The target is the Ribonucleases P/MRP subunit Pop8-like domain-containing protein from Candida.

Target sequence: MSLRDQNRTEKLPKDNGDKDWLYLNLEIFPDPIINQDKAKLTKYEQIDIDLITWRTLIMISLNKMYGLIGESSPFEIPAELSSKSIILKIQTEDKEKFNNSLLSYTFNLNKYTELDLNCYIKIKKSAHYVALVM

Starting minibinder sequence: GDKELEKEVEEYKEKFKEVYRKKGYKDEKEIDRAVDAIVNSAKKFVKELVKNYDEEERKKKYRKDLLRFLKLILRELKD

Structure prediction before any mutation:
């Protein structure tokens, strides 16, 4: 059992319906051109995006959109859902800030792995209860 | 030990400040605050990440993961 699987089950946030918090299901996707390179696609599928990488990506996306002010937006990563997906916990009031930052952010995976591949993040679901975004 | 790690962290903090200065930010108080927030957030996150290891392994992993995290942040920030 991977560390990610343990985090999914043991660290699910305790949520009593408090609408001050918003949970986002985030997933990384590669540039669709990878489908033309089977060897690269196979390598991508084997990559496990760790929590340090996820936190870096989120912090930098905020910085690129909002500069110094963006660096002060609190967030937590209560769960890893797969090798390429997490649950992000934010303050509801910051919903647009995170939406704008994440939707506009592209990055190359070569800064975190050895794979030269442009990637982006999708917000697959959002809700005030973690169970609704799993 | 801990003194060596804090020296390396201070070196990263100065590098972060220089990146912001090169990007045109001029308010040193705002730069200091942002850089402190970055480093403090990174420390808190890595401490939580390694909390379940025993003391000796926790200290070793904390150092490794924190420095890797600060290095990644610096590389992205320069971009």
């Amino acid at each position: 059992m991977s560390l990610r699987d343990q985090n999914r089950t043991e660290k699910l946030p305790k949520d009593n319906g408090d609408k001050d918090w918003l949970y986002l299901n985030l997933e990384i996707f590669p540039d669709p051109i990878i489908n033309q390179d089977k060897a690269k696609l196979t390598k991508y599928e084997q990559i496990d995006i760790d929590l340090i990488t996820w936190r870096t990506l989120i912090m930098i996306s905020l910085n690129k959109m909002y500069g110094l002010i963006g660096e002060s937006s609190p967030f937590e990563i209560p769960a890893e859902l797969s090798s390429k997906s997490i649950i992000l916990k934010i303050q509801t009031e910051d919903k647009e800030k995170f939406n704008n930052s994440l939707l506009s952010y592209t990055f190359n995976l070569n800064k975190y792995t050895e794979l030269d591949l442009n990637c982006y993040i999708k917000i697959k679901k959002s809700a005030h209860y973690v169970a609704l975004v799993m | 030990g801990d003194k060596e790690l804090e020296k390396e962290v201070e070196e990263y903090k100065e590098k972060f400040k220089e990146v912001y200065r090169k990007k045109g930010y001029k308010d040193e108080k705002e730069i200091d605050r942002a850089v402190d927030a970055i480093v403090n957030s990174a420390k808190k996150f890595v401490k939580e990440l390694v909390k379940n290891y025993d003391e000796e392994e926790r200290k070793k992993k904390y150092r490794k993961d924190l420095l890797r995290f600060l290095k990644l942040i610096l590389r992205e920030l320069k971009d």

Every structure and binding outcome described here comes from computation, not from experiment.

The first mutant, S41W/F45W/R68D, alters three binder residues: S41 hydrogen-bonds to target R55, F45 rests against target L51, I52 and R55, and R68 forms a salt bridge with target D50 and a hydrogen bond to T53. Is it predicted to bind less or more avidly than the parent sequence, meaning the best design so far?

Far less avidly. No reliable bound arrangement emerges. An aspartate facing target D50 probably repels it, and the tryptophans may crowd the interface, but their effects cannot be separated.

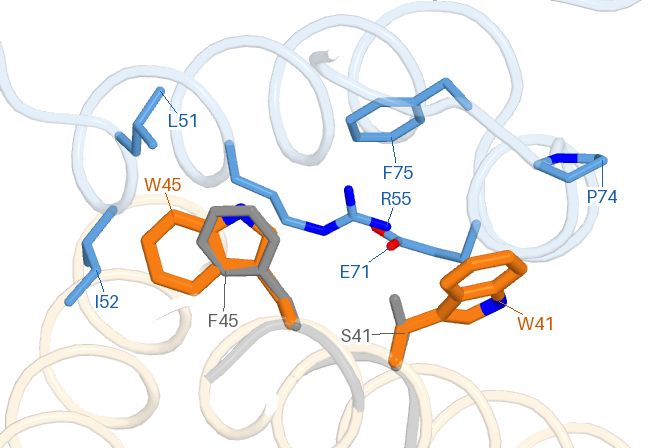
F45W and S41W laid onto the parent's pose, with old side chains gray, new ones orange and target L51, I52, R55, E71, P74 and F75 blue. Only one of the repeated predictions is pictured each time, with dashes for its possible hydrogen bonds; a bond that most other predictions lack is treated as absent in the text.

F45D/L72Y/D79W replaces the same binder phenylalanine along with L72, which touches target Y112, and D79, which pairs with target K111. Is predicted binding gained or reduced?

Greatly reduced, and the binder cannot be placed with confidence. Putting a charge against nonpolar target L51 and I52 is a plausible cause, although either of the other substitutions may contribute.

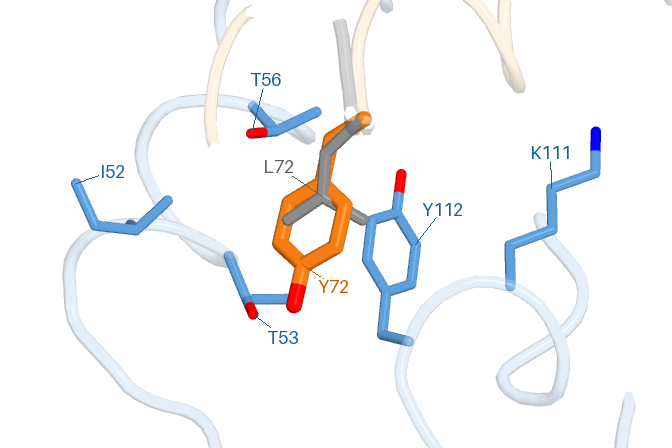
L72Y beside target I52, T53, T56, K111 and Y112.

Binder Y20 hydrogen-bonds to target N63 and touches L68, while binder I73 meets target M59. Binder E76 lies against target I60, K111 and Y112, with hydrogen bonds to Y105 and Y112 and a salt bridge to K111. Is Y20F/I73L/E76M bad news for binding?

No, good news: predicted binding rises sharply, and all three substitutions enter the parent sequence. F20 keeps the contact with target L68, L73 reaches target T56, M59 and I60, and M76 settles among target T56, L57, I60, F107 and K111. Binder L72 also gains target T53 and T56, and binder R68 trades its hydrogen bond to T53 for contact with I52. Broader nonpolar packing seems to outweigh the lost polar bonds, though no single substitution can claim the credit.

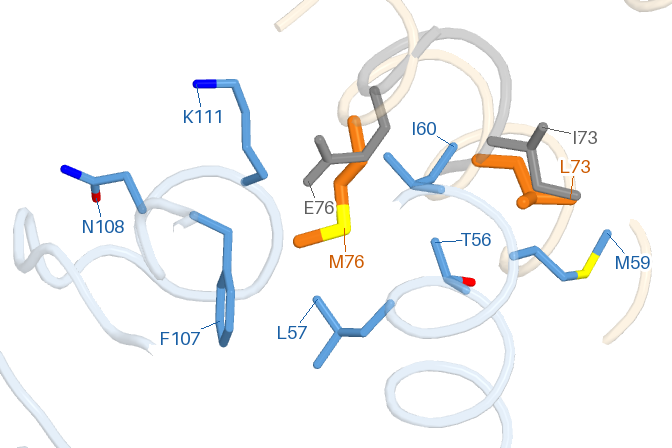
E76M and I73L among target T56, L57, M59, I60, F107, N108 and K111.

A37, in the binder's second helix, only grazes target G70 and E71. What consequence does A37H have for modelled binding?

Essentially none, so the parent sequence keeps alanine. The histidine leans on target E71, while a backbone hydrogen bond between binder D79 and target K64 disappears. This position probably lies at the rim, where an added contact is worth little.

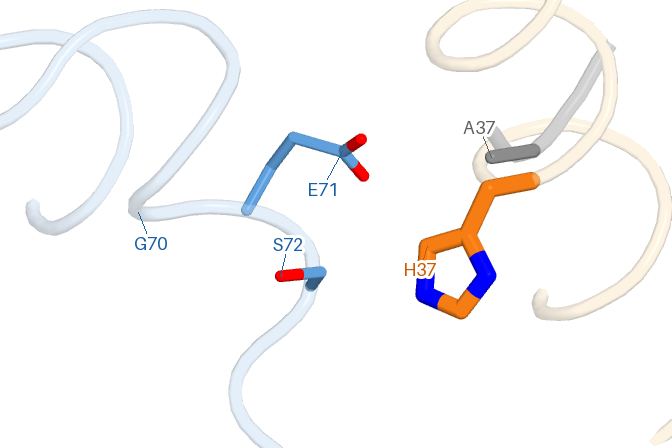
A37H beside target G70, E71 and S72.

In the binder's third helix, R68 now touches target I52 as well as forming its salt bridge with D50. Should R68T be a priority when choosing which binders to make?

No, its predicted binding falls steeply. Threonine makes no lasting contact with the target. It is short and uncharged, and since nothing else is substituted, the result suggests that arginine's reach and positive charge matter opposite target D50.

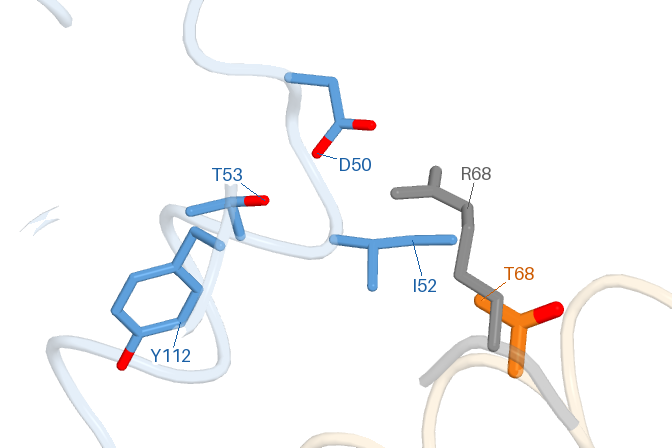
R68T with target D50, I52, T53 and Y112.

D65E lengthens an acidic side chain in the binder's third helix, where D65 sits against target I52. Does this mutant outperform the parent sequence at binding?

No, they are predicted to perform alike, and D65 stays. Glutamate touches the same target residue and carries the same charge, so its extra methylene apparently adds nothing useful.

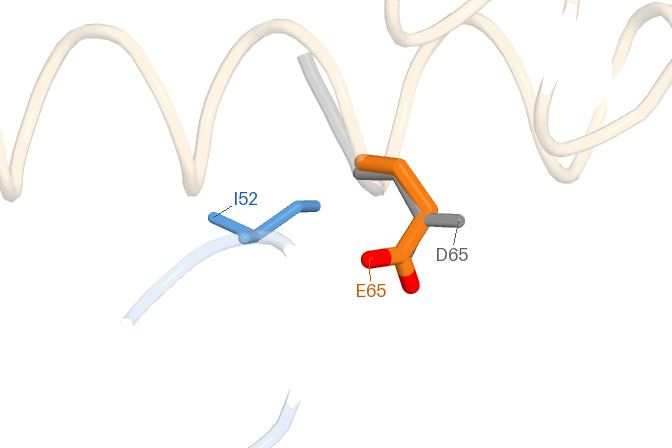
D65E next to target I52.

A37L puts a larger nonpolar side chain where binder A37 brushes target G70 and E71. Is this mutant expected to bind less or more avidly than the parent sequence?

About equally avidly, and it is not carried forward. L37 meets target S72 and binder I38 gains contact with target E71, while binder D79 loses its backbone hydrogen bond with target K64. As with histidine, there seems to be room here but little reward for filling it.

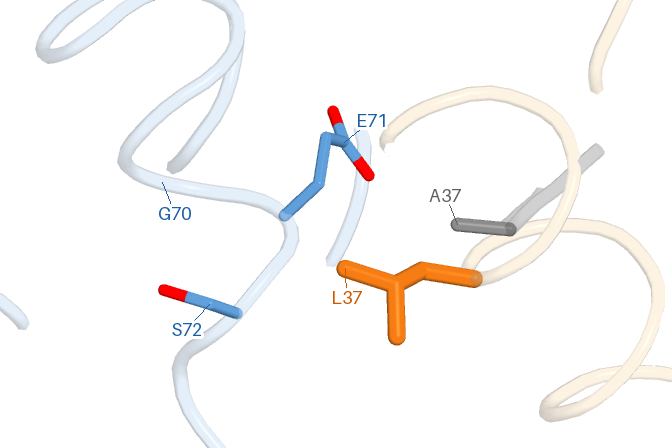
A37L beside target G70, E71 and S72.

From the binder's second helix, the ring of F45 spans target L51, I52 and R55. Is computed binding gained or reduced with F45L?

Reduced, by a wide margin. Leucine still reaches target I52 and R55 but misses L51. Contacts shift elsewhere too: binder R68 leaves target I52, and binder M76 exchanges target L57 for Y112. Nonpolar character alone appears insufficient, and the broad ring may help seat the whole binder.

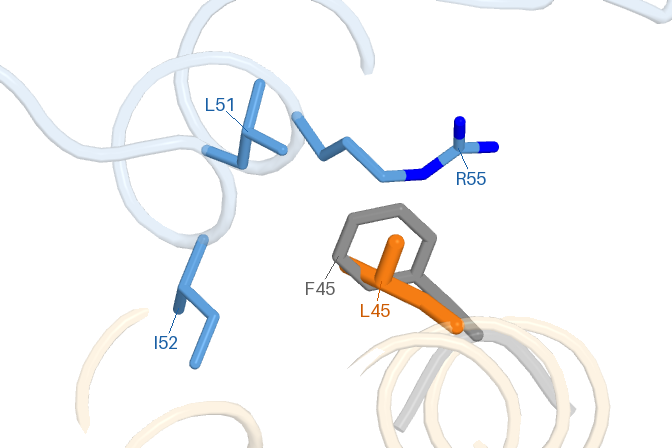
F45L against target L51, I52 and R55.

D65W swaps the binder's small acidic residue beside target I52 for a bulky aromatic one. Is that bad news for binding?

No, the prediction is neutral, and the parent sequence is unchanged. Tryptophan lies against target I52 just as aspartate does and finds no further partner. The negative charge therefore looks dispensable, and the extra bulk may simply extend into solvent.

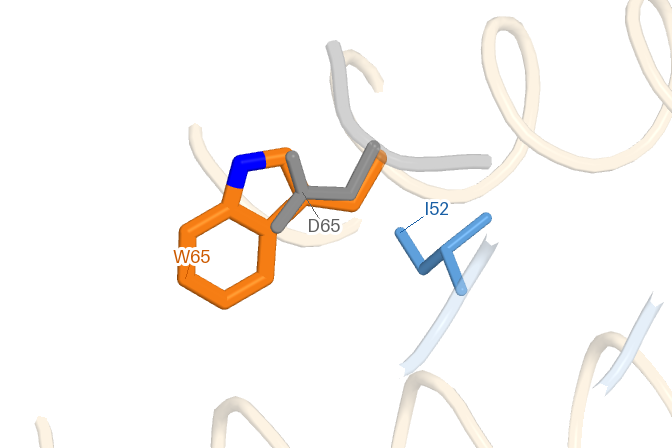
D65W next to target I52.

Binder R68 engages target D50 and I52, and binder L73 nestles against target T56, M59 and I60. The binder's terminal D79 has a salt bridge with target K111 and a backbone hydrogen bond with K64. What does R68W/L73W/D79Y do to predicted binding?

It becomes much weaker, with no dependable model of the complex. Neither salt bridge is possible any longer, and tryptophan may be too large for position 73. Any of these could account for the loss.

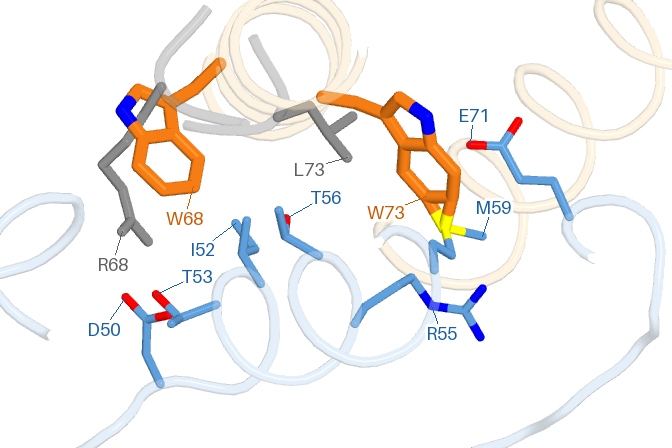
L73W and R68W with target D50, I52, T53, R55, T56, M59 and E71.

D65I places a branched, nonpolar side chain where binder D65 touches target I52. Does this mutant deserve priority among binders to make?

No, it is expected to bind far more weakly. Isoleucine still touches target I52, but binder R68 no longer does, and the backbone hydrogen bond between binder D79 and target K64 goes. These contacts do not readily explain so large a drop. Since glutamate and tryptophan are both tolerated, branching close to the backbone is a likelier cause than size or lost charge.

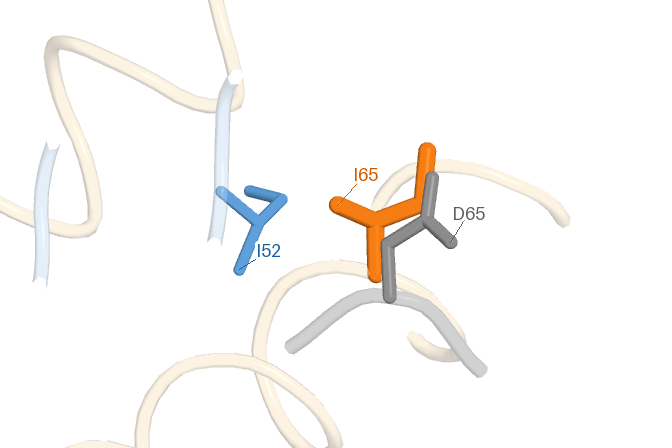
D65I next to target I52.

Binder Y25, in a loop, rests on target G67 and L68, binder E48 has no persistent target partner, and binder L73 contacts target T56, M59 and I60. Does Y25H/E48Q/L73A outperform the parent sequence in predicted binding?

No, it underperforms. H25 keeps only target L68, Q48 remains uninvolved, and A73 scarcely reaches leucine's three partners. Binder F69 also loses target T56, although binder R68 regains its hydrogen bond to T53. A gap at position 73 is a likely cause, with a possible contribution from the smaller ring at 25.

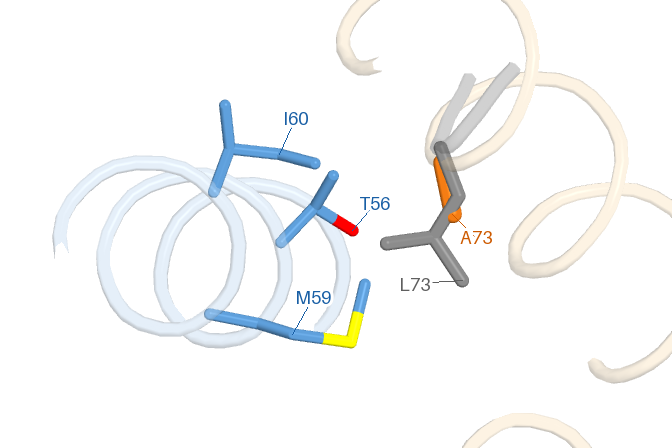
L73A facing target T56, M59 and I60.

E30L/M76Q/L77N changes binder E30, which touches target L68; binder M76, which sits among target T56, L57, I60, F107 and K111; and binder L77, which meets target I60 and N63. Is the mutant modelled as binding less or more avidly?

Much less avidly. L30 merely skims target I69, Q76 gains target Y112 but loses L57 and F107, and N77 hydrogen-bonds to target E71. Binder L72 and R75 also lose packing against target T53 and K111, respectively. Two polar amides probably suit the nonpolar patch around target I60 poorly, though E30L may share the blame.

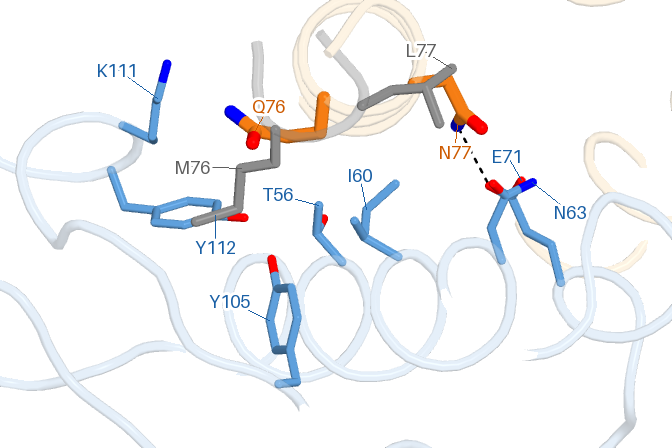
M76Q and L77N with target T56, I60, N63, E71, Y105, K111 and Y112.

Binder F45 covers target L51, I52 and R55, binder L73 meets target T56, M59 and I60, and binder D79 links to target K64 and K111. Is binding predicted to be gained or reduced with F45L/L73P/D79N?

Heavily reduced, leaving the binder's position uncertain. F45L is already costly alone. In addition, proline lacks the backbone hydrogen that a helix uses and may distort the third helix, while neutral asparagine cannot form a salt bridge with target K111.

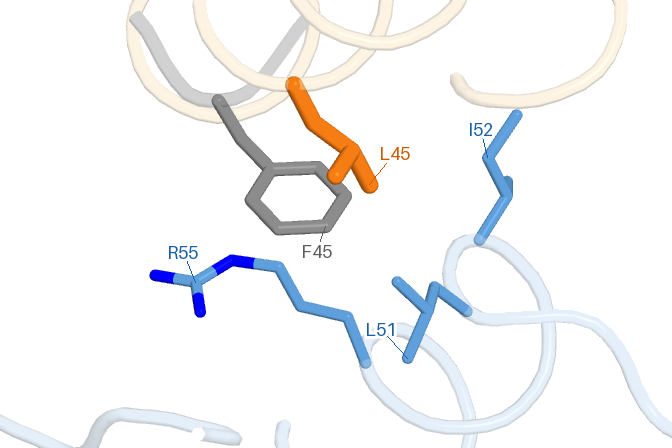
F45L with target L51, I52 and R55.

Along the binder's second helix, I31 lightly touches target L68, A34 sits against it, and A37 grazes target G70 and E71. Is I31L/A34Y/A37L bad news for binding?

Yes, predicted binding suffers badly. Y34 still contacts target L68, but neither L31 nor L37 holds a stable contact. Because A37L alone is neutral, suspicion falls on the other two substitutions or on the combination. Tyrosine may be too bulky where alanine allows a close approach, though the contacts do not settle this.

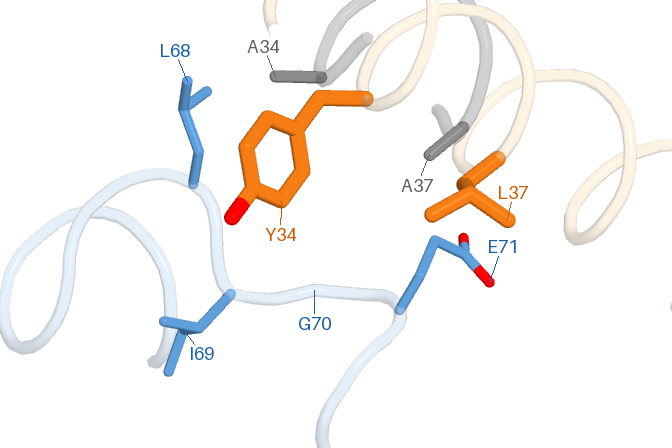
A34Y and A37L near target L68, I69, G70 and E71.

F45D/R68I/L77A replaces the binder's ring on target L51, I52 and R55, its arginine at target D50 and I52, and its leucine on target I60 and N63. What is the consequence for computed binding?

It becomes far weaker, and no trustworthy bound structure is found. Positions 45 and 68 are each sensitive to a single substitution, so losing both the ring and the salt bridge is probably enough. The share due to L77A is unknown.

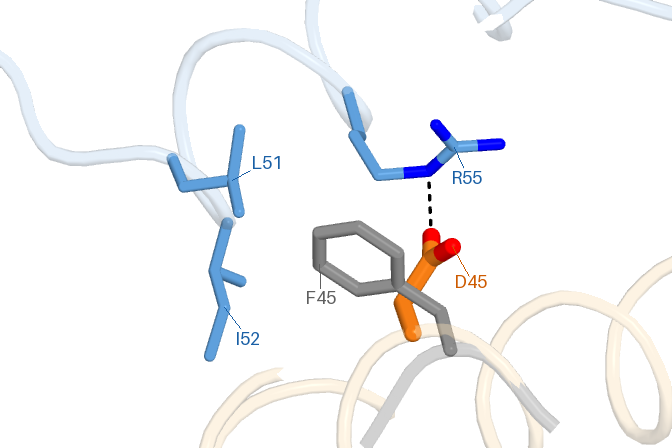
F45D facing target L51, I52 and R55.

L72, in the binder's third helix, lies across target T53 and T56. Should L72N move up the list of binders to make?

No, it moves down, because predicted binding drops greatly. Asparagine leaves both threonines and touches target Y112 instead. Binder M76 likewise gains target Y112 while losing T56 and L57. Leucine probably covers the threonines' methyl groups and helps keep this helix seated, which a polar amide of similar size would do poorly.

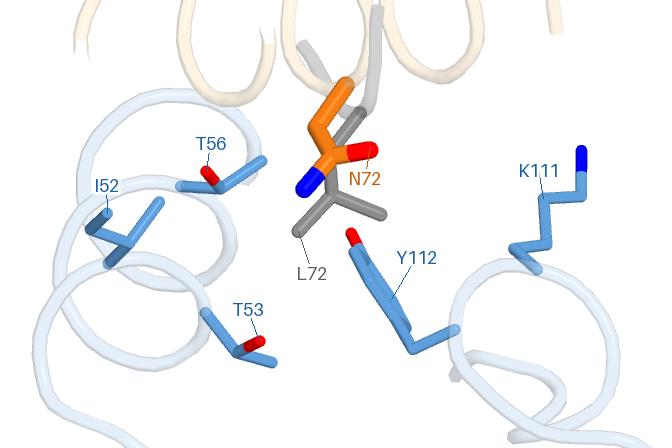
L72N among target I52, T53, T56, K111 and Y112.

M76F exchanges a flexible side chain for an aromatic ring where binder M76 contacts target T56, L57, I60, F107 and K111. Does this mutant outperform the parent sequence at binding?

Yes, it is predicted to bind better, and M76F is carried forward. Phenylalanine keeps all of methionine's partners and adds target Y112, although binder R68 gives up its contact with target I52. The rigid ring probably fills this partly aromatic pocket more completely than methionine, and suits it better than polar glutamate or glutamine.

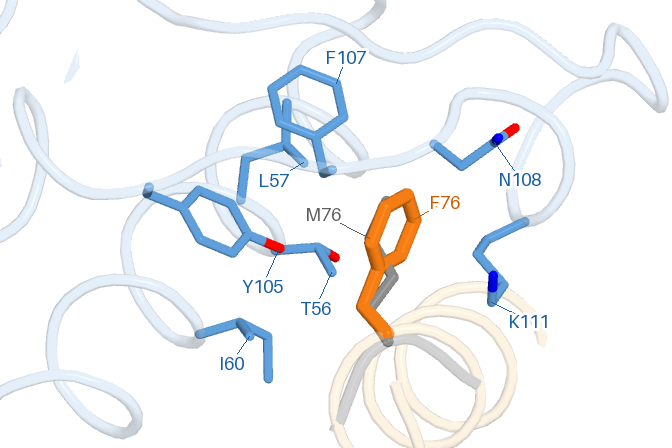
M76F among target T56, L57, I60, Y105, F107, N108 and K111.

The best design overall carries Y20F/I73L/E76F relative to the start, and it is predicted to bind far better, with a confidently modelled interface.

Final sequence: GDKELEKEVEEYKEKFKEVFRKKGYKDEKEIDRAVDAIVNSAKKFVKELVKNYDEEERKKKYRKDLLRFLKLLLRFLKD

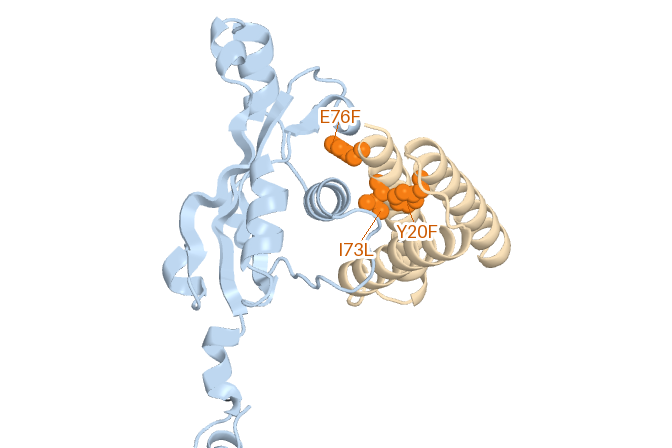
The whole final complex, with the target pale blue, the binder pale orange and the side chains that differ from the start as orange spheres.

For this target, the predictions favor a nonpolar face on the binder's third helix with charged residues at its ends. At its center, binder L72 covers target T53, T56 and Y112, binder L73 covers target T56, M59 and I60, and binder F76 fills the pocket lined by target L57, I60, F107 and Y112. Binder F69 and L77 extend that face, though neither is tested alone. Single substitutions support phenylalanine at binder position 45, against target L51, I52 and R55, and arginine at 68, opposite target D50. Binder R75 and D79 engage target K111, while binder F20, Y25, E30 and A34 surround target L68, but their individual worth is unresolved.

The predictions disfavor shrinking binder F45, removing the long cationic side chain at 68, or putting a polar residue at 72. Combined substitutions also warn, less directly, against polar residues at 76 and 77, alanine, proline or tryptophan at 73, and a large ring at 34. Binder positions 37 and 65 offer no predicted gain from the residues tried: 37 accepts histidine or leucine, and 65 accepts glutamate or tryptophan but not isoleucine.